# Designing an antibody Fv against the halobacterial regulator TrmB

Target, the sugar-specific transcriptional regulator TrmB from Halobacteria (possibly a single domain): MDEETRAVLEEMPPSAKLVYKTLEYEGPLTQGELATESLLPSRTVRYALTTLTEEGVIEERLHIQDARKRLYSLSSEEHATADSDIAVDEPS

Starting Fv: VH: EVKLEESGGGLVQPGRSMKLSCVASGFNFENRNMNWVRQSPEKGLEWIAQIRVGLGGDETYYSDSVKGRFTISRDDSKSSVYLQMKNLRSEDMGIYYCTWLGYKKSNWGQGTSVTVSS VL: DVVMTQTPLSLPVSLGDQASISCRSSQSLLKSSGLNSLHWYLQKPGQSPKLLIHRASYRASGVPDRFSGSGSGTDFTLKISRVEAEDLGVYFCSQKSGYRYTFGGGTKLELK

Backbone model:
């Protein structure tokens, strides 16, 4: 975790921190899986994902097996000189 | 590919109303705080309105220049955000952008032009 | 509202020149985290704005390293070490306080 990400996370609500740590520990998850794994209500997970995505500390990709779902993961700490390893387009 | 596509602009007389639309694709629209930003030669870029995902439902915020006249809304089932503009004035003229203003990335549509003239 | 003031309004350059653009805010943008809520955008002719620099000094993805941002508090600078043709356009600084955004008036980077 780089210094920018740590500083950003320290100012976030406990629910957003929990979602971030759930992704850190469990790896990539859908929104539904995050609600299950974090034990947070679905609305709370949605709010956390909105905040974490806006801050750029997590990223969203299409689910390889089901294009109707989005898969969430921690953002890469390195800015790759080639944008080559994402299975789907980034949401930017 | 993320895409934001505005529509609904055009020529309108002062005092009349107009509704702008923006359709989004390429991301999970339901988890985005969306904004309208307008651009004019006189004022440059000016943030107008935001609709946020809140714990108790959508939360809306407006610049002082449009508060009470403009209403931002969203329809998550259509991946759309709207701007209802009432009592338009000449100072509301400009290009209106639908935006997501992330801290590390931003997405802007191409803009839709609003001309207020008699 | 927080007022953002950019200078210069127009910056004529030759390709290969170094360019420097200033942004000043009426209030400190330094948060308790040590991060500054100051961003830089580039609007190329006929296009919508695109994010270049976030939080004063961090380049957005895909932004070449000839762009650098510096400053803290109320005074910020964007530098381009060697201007290329693709860098021409209007540069805007912006800030976010609460849920509100304010933009600087813009600096047009153009050929002499």
């Amino acid at each position: 975790m780089d210094e920018e990400t740590r500083a950003v996370l320290e100012e976030m609500p406990p629910s957003a921190k929990l979602v971030y740590k759930t992704l850190e520990y469990e790896g990539p998850l859908t929104q539904g899986e995050l609600a299950t794994e974090s034990l947070l209500p679905s609305r709370t997970v949605r709010y956390a994902l909105t905040t974490l995505t806006e801050e750029g500390v997590i990223e969203e990709r299409l689910h390889i097996q089901d294009a109707r779902k989005r898969l969430y993961s921690l953002s890469s700490e390195e800015h790759a000189t080639a944008d080559s390893d994402i299975a789907v387009d980034e949401p930017s | 590919e993320v895409k934001l596509e505005e529509s609904g602009g055009g020529l309108v007389q002062p005092g009349r109303s107009m509704k702008l639309s923006c359709v989004a694709s390429g991301f999970n629209f339901e988890n985005r705080n969306m904004n309208w930003v307008r651009q004019s030669p006189e004022k440059g870029l000016e943030w107008i309105a935001q609709i946020r995902v809140g714990l108790g439902g959508d939360e809306t915020y407006y610049s002082d220049s449009v508060k009470g006249r403009f209403t931002i809304s969203r329809d998550d089932s259509k991946s759309s955000v709207y701007l209802q503009m009432k009592n338009l004035r000449s100072e509301d003229m400009g290009i209106y952008y639908c935006t997501w203003l992330g801290y590390k990335k931003s997405n802007w549509g191409q803009g839709t032009s609003v001309t207020v003239s008699s | 509202d927080v007022v953002m003031t950019q200078t210069p309004l127009s910056l004529p350059v030759s390709l290969g020149d170094q360019a420097s653009i200033s942004c000043r805010s009426s209030q400190s943008l330094l948060k308790s985290s040590g991060l500054n809520s100051l961003h830089w955008y580039l609007q190329k002719p006929g296009q919508s704005p695109k994010l270049l620099i976030h939080r004063a000094s961090y380049r957005a993805s895909g932004v070449p390293d000839r762009f650098s941002g510096s400053g803290s508090g109320t005074d910020f600078t964007l530098k381009i070490s060697r201007v290329e043709a693709e860098d021409l356009g209007v540069y805007f600084c912006s800030q976010k306080s609460g849920y509100r955004y304010t933009f600087g008036g813009g600096t047009k980077l153009e050929l002499k």

The site is mostly helical and rich in glutamate. The light chain faces target Glu4, Ala7 and Glu11, while CDR-H3 meets Thr53 to Gly56. CDR-H2 lies along Arg43 to Thr50, and CDR-H1 reaches Gln31 and the strand residues Glu60 and Tyr72.

Residues are numbered sequentially along each chain. All structures and outcomes here are computed predictions, with no binding measurements behind them.

## Trial 1: light-chain S33N

Once S33N is adopted, the binder is predicted to bind more tightly. In CDR-L1, light-chain Ser33 rests against target Ala7 and Glu11. Asparagine keeps both contacts and adds a hydrogen bond from its backbone to Glu11. The larger polar side chain may seat the loop better on this helix, and it is carried forward.

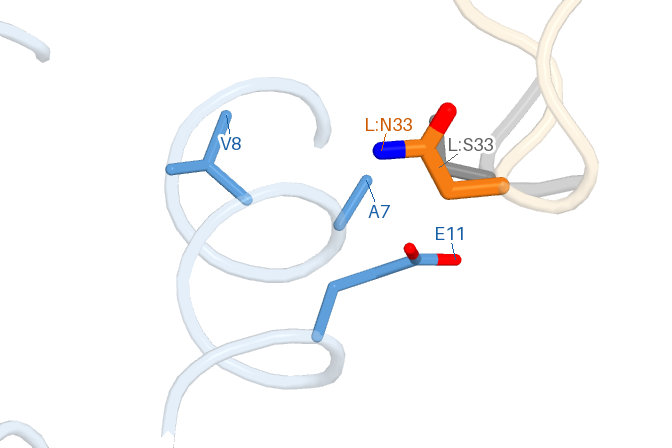
Light-chain S33N beside target Ala7, Val8 and Glu11, with the old side chain gray, the new one orange and the target blue. Dashes in these pictures mark polar contacts in a single prediction; a bond that most other predictions lack is treated as absent in the text.

## Trial 2: heavy-chain L55P and G56E

Provided L55P and G56E are present, the modelled hold on the target tightens. In CDR-H2, heavy-chain Pro55 lies against target Tyr47 as leucine did, and neither residue at position 56 makes a lasting contact. Light-chain Asn33 gains a hydrogen bond to the backbone of target Ala7. A stiffer loop may help, but the two mutations cannot be credited separately. Both are kept.

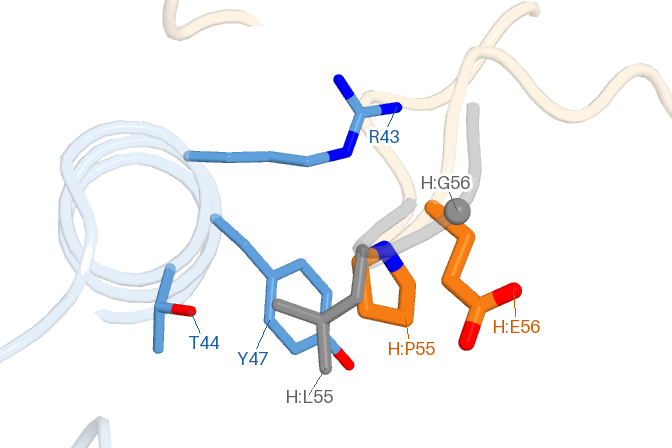
Heavy-chain L55P and G56E with target Arg43, Thr44 and Tyr47.

## Trial 3: heavy-chain N31S and P55M

With N31S and P55M, the predicted grip is far worse. In CDR-H1, heavy-chain Asn31 hydrogen-bonds to target Gln31 and Tyr72 and, through its backbone, to Thr50. The shorter serine misses Tyr72. Heavy-chain Met55 touches target Thr44 as well as Tyr47, while light-chain Asn33 loses its bond to Ala7. Either mutation could be responsible, and both are dropped.

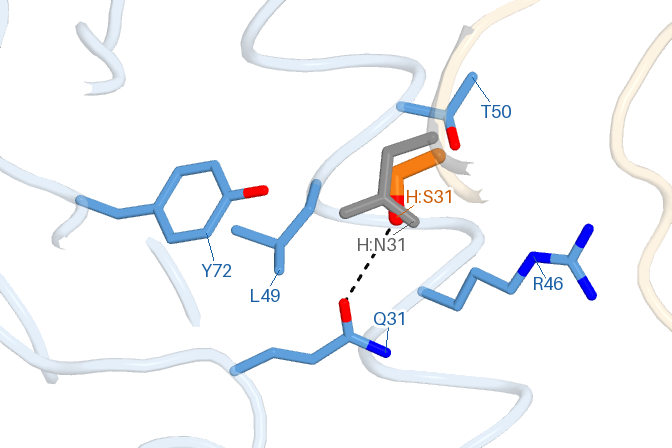
Heavy-chain N31S with target Gln31, Arg46, Leu49, Thr50 and Tyr72.

## Trial 4: heavy-chain R32Q and light-chain S61K

With R32Q and S61K in place, the model falls far short of the best design so far. The salt bridge from heavy-chain Arg32 to target Glu60 becomes a neutral hydrogen bond. Light-chain position 61, in CDR-L2, has no stable contact before or after. The lost charge pair is a plausible cause, though it is not isolated. Neither mutation is kept.

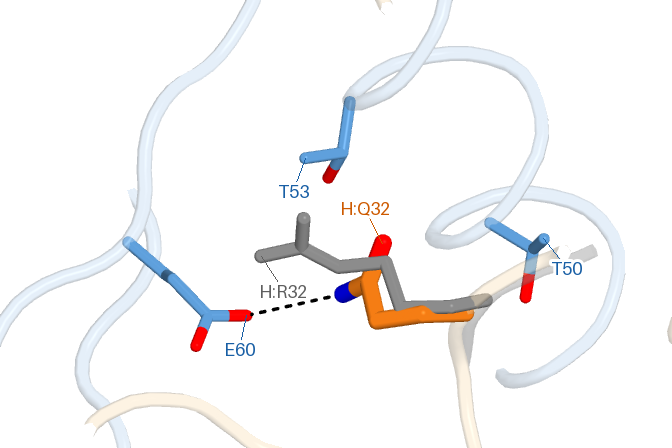
Heavy-chain R32Q with target Thr50, Thr53 and Glu60.

## Trial 5: light-chain N33D

Once N33D is adopted, predicted binding is about as before. Aspartate still sits against target Ala7 and Glu11, but lacks the amide that can donate a hydrogen bond to the Ala7 backbone. Shape may therefore matter more here than that bond. Light-chain Asn33 stays.

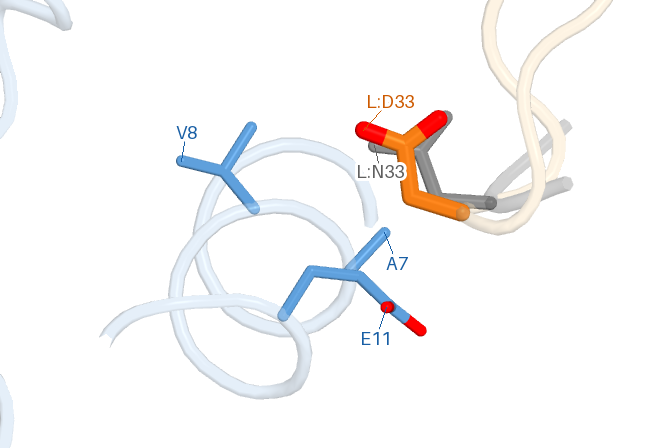
Light-chain N33D with target Ala7, Val8 and Glu11.

## Trial 6: heavy-chain Y103T

Provided Y103T is present, the binder's hold is expected to tighten. In CDR-H3, heavy-chain Tyr103 forms a backbone-to-backbone hydrogen bond with target Glu54 and leans on Glu55. Threonine preserves both and adds a hydrogen bond to Glu55. A hydroxyl close to the backbone seems better placed for this acidic patch than one at the tip of a ring. Y103T is carried forward.

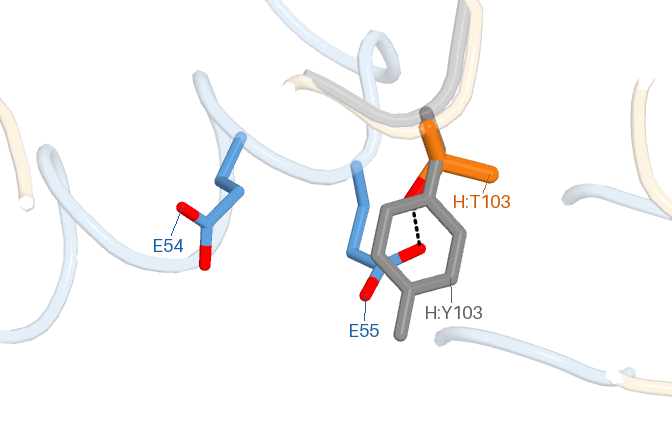
Heavy-chain Y103T with target Glu54 and Glu55.

## Trial 7: light-chain G98D

With G98D, the binder grips about the same in the model. This CDR-L3 position makes no lasting target contact as glycine or aspartate, which probably explains why the added charge is tolerated. The mutation is not kept.

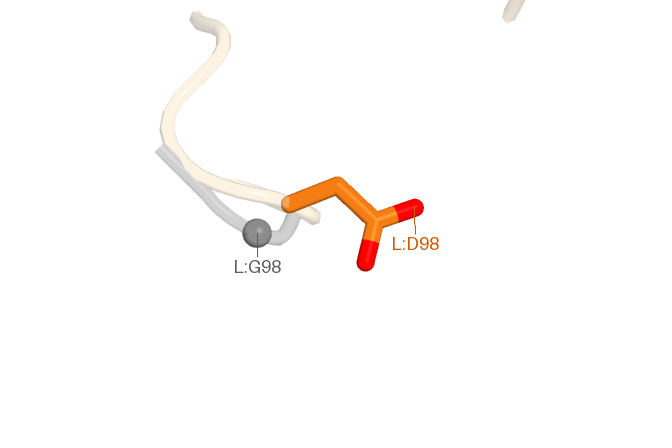
Light-chain G98D, with no target residue near enough to draw.

## Trial 8: heavy-chain G102R

With G102R in place, the binder is predicted to underperform the best design so far by a wide margin. Both residues only graze target Glu54, so arginine gains no salt bridge. Heavy-chain Trp100 loses its packing against Glu54, and heavy-chain Gly54 and Gly57 lose their backbone bonds to target Arg43. CDR-H3 may need glycine's small size or flexibility, and Gly102 stays.

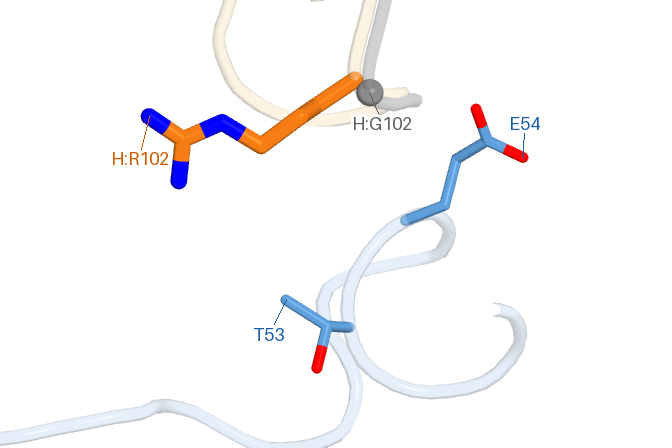
Heavy-chain G102R with target Thr53 and Glu54.

## Trial 9: heavy-chain P55L and T103Y

Once P55L and T103Y restore two starting residues, predicted binding is looser. Heavy-chain Leu55 touches target Thr44 and Tyr47, but Tyr103 gives up threonine's hydrogen bond to target Glu55. This agrees with trial 6 and leaves proline's own contribution unsettled. Neither reversion is kept.

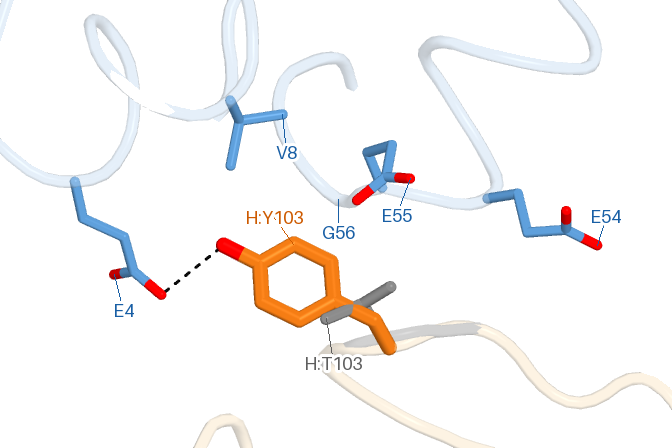
Heavy-chain T103Y with target Glu4, Val8, Glu54, Glu55 and Gly56.

## Trial 10: heavy-chain N31P

Provided N31P is present, the computed hold loosens. Proline has neither a polar side chain nor a backbone NH. The bonds to target Gln31, Tyr72 and Thr50 all disappear, leaving only a glancing contact with Thr50. Nearby backbone bonds to target Arg46 and Arg43 go too, suggesting that heavy-chain Asn31 helps position the surrounding loops. It stays.

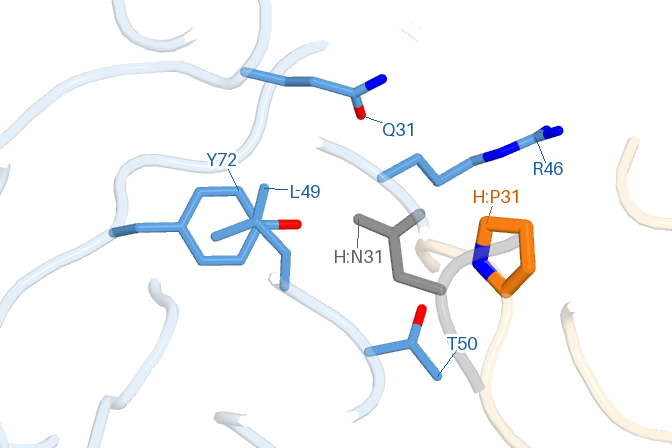
Heavy-chain N31P with target Gln31, Arg46, Leu49, Thr50 and Tyr72.

## Trial 11: light-chain Y101N

With Y101N, the predicted grip is about the same. Neither side chain at this CDR-L3 position holds a target contact. The salt bridge from heavy-chain Arg52 to target Glu54 is lost without evident cost, perhaps because other residues still engage that glutamate. The mutation is not kept.

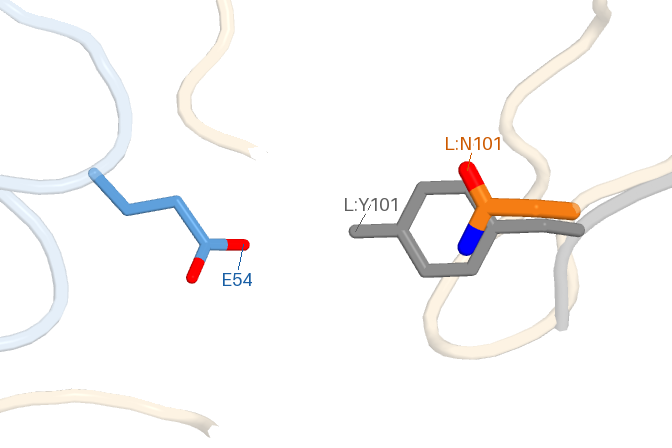
Light-chain Y101N with target Glu54.

## Trial 12: heavy-chain G54E

With G54E in place, the model underperforms the best design so far. Heavy-chain Gly54 hydrogen-bonds through its backbone to target Arg43. Glutamate loses that bond and merely brushes Arg46 and Tyr47, pairing with neither arginine. Heavy-chain Gly57 also lets go of Arg43, and Arg52 of target Glu54. The side chain probably disturbs CDR-H2, so glycine stays.

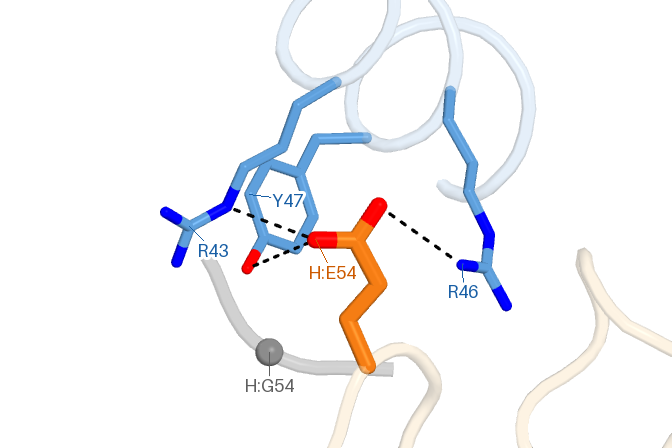
Heavy-chain G54E with target Arg43, Arg46 and Tyr47, the old binder laid onto the new pose.

## Trial 13: heavy-chain R32Y

Once R32Y is adopted, the binder is expected to bind much as before. Tyrosine replaces the salt bridge to target Glu60 with a hydrogen bond and packs against Thr53 and Glu60. That packing, which glutamine lacked in trial 4, may compensate for the missing charge. CDR-H2 loses its bonds to target Arg43 with no net penalty. Heavy-chain Arg32 stays.

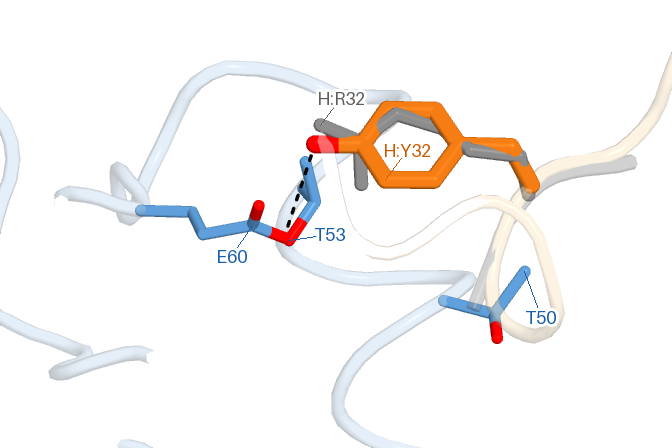
Heavy-chain R32Y with target Thr50, Thr53 and Glu60.

## Trial 14: heavy-chain V53Q and G57K

Provided V53Q and G57K are present, the predicted hold loosens sharply. Heavy-chain Val53 nestles against target Arg46 and Thr50, whereas the longer, polar glutamine hardly reaches Thr50. Heavy-chain Lys57 loses glycine's backbone bond to target Arg43 and brings a positive charge to a loop facing arginines. Either change could do the damage, and both are dropped.

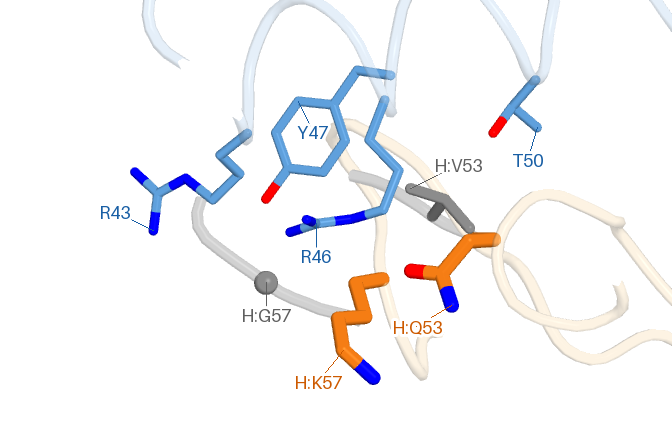
Heavy-chain V53Q and G57K with target Arg43, Arg46, Tyr47 and Thr50.

## Trial 15: heavy-chain K104R

With K104R, the modelled grip is about the same. Like lysine, arginine rests on target Gly56. It adds a salt bridge to Glu4 and hydrogen bonds to Thr5 and the Glu55 backbone. Meanwhile heavy-chain Gly57 and Asp58 release target Arg43, so gains and losses may cancel. Heavy-chain Lys104 stays.

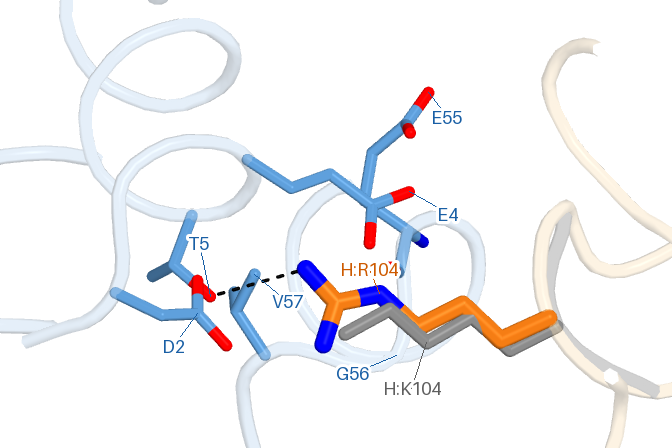
Heavy-chain K104R with target Asp2, Glu4, Thr5, Glu55, Gly56 and Val57.

## Trial 16: heavy-chain F27D and N31Q

With F27D and N31Q in place, the binder is predicted to trail the best design so far. Heavy-chain Gln31 keeps asparagine's hydrogen bonds and adds packing against target Arg46. Heavy-chain Phe27 only skims target Glu60 and Arg70, but aspartate puts a like charge beside Glu60, and heavy-chain Asn28 loses its backbone bond to that residue. Repulsion is a plausible cause, although the mutations are not separated. Both are dropped.

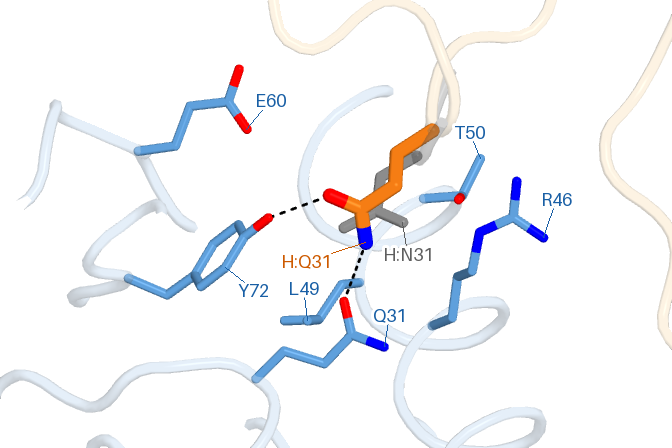
Heavy-chain N31Q with target Gln31, Arg46, Leu49, Thr50, Glu60 and Tyr72.

## Trial 17: heavy-chain V53A

Once V53A is adopted, the binding prediction is far worse, and the complex cannot be placed reliably enough to read its contacts. Alanine lacks two of the carbons that valine presents to target Arg46 and Thr50. Together with trial 14, this suggests a need for a compact, branched, nonpolar side chain. Heavy-chain Val53 stays.

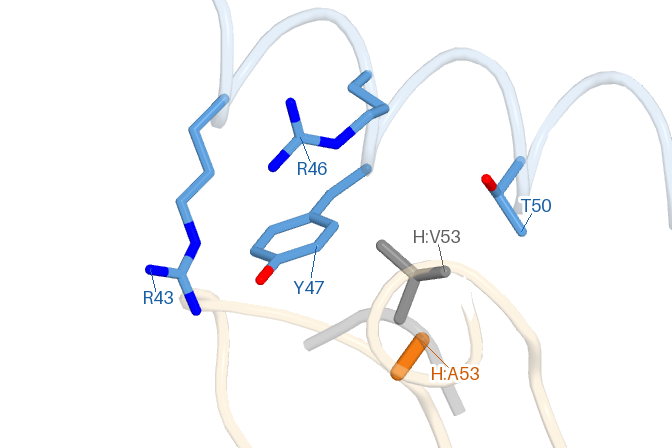
Heavy-chain V53A with target Arg43, Arg46, Tyr47 and Thr50.

## The resulting design

The best design overall comes from trial 6 and carries light-chain S33N with heavy-chain L55P, G56E and Y103T. It is predicted to bind far better than the starting Fv, with a confidently modelled interface.

Final Fv: VH: EVKLEESGGGLVQPGRSMKLSCVASGFNFENRNMNWVRQSPEKGLEWIAQIRVGPEGDETYYSDSVKGRFTISRDDSKSSVYLQMKNLRSEDMGIYYCTWLGTKKSNWGQGTSVTVSS VL: DVVMTQTPLSLPVSLGDQASISCRSSQSLLKSNGLNSLHWYLQKPGQSPKLLIHRASYRASGVPDRFSGSGSGTDFTLKISRVEAEDLGVYFCSQKSGYRYTFGGGTKLELK

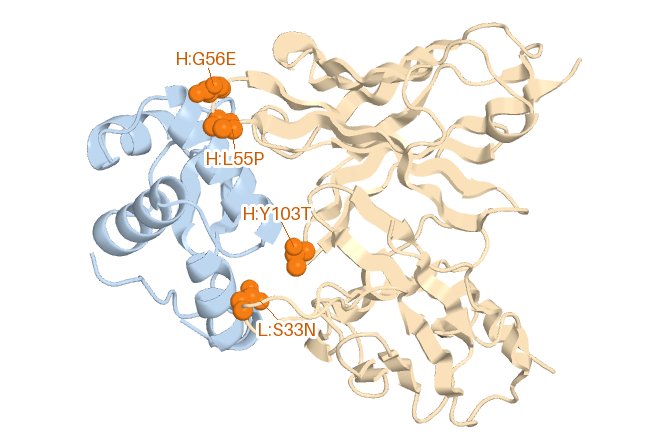
The final complex, target pale blue and binder pale orange, with side chains that differ from the start as orange spheres.

## What this target wants from a binder

The predictions favor heavy-chain valine at 53 against target Arg46 and Thr50, and a polar residue at 31 that reaches both target Gln31 and Tyr72, as asparagine does. Target Glu60 suits arginine or tyrosine at heavy-chain 32, and Glu55 suits threonine over tyrosine at 103. Against target Ala7 and Glu11, light-chain 33 does well as asparagine or aspartate. Heavy-chain Pro55 and Glu56 are favored as a pair.

The final model also surrounds target Glu54 with heavy-chain Asn33, Arg52 and Trp100 and light-chain Lys96, and pairs light-chain Arg55 with target Glu4 and Glu55. These binder positions are untested.

The predictions argue against replacing heavy-chain Gly54 or Gly102 with large charged residues, shrinking Val53 or putting proline at 31. Less certainly, they disfavor an acid beside target Glu60. Extra contacts alone do not guarantee a predicted gain, and the tested CDR-L3 changes make little difference.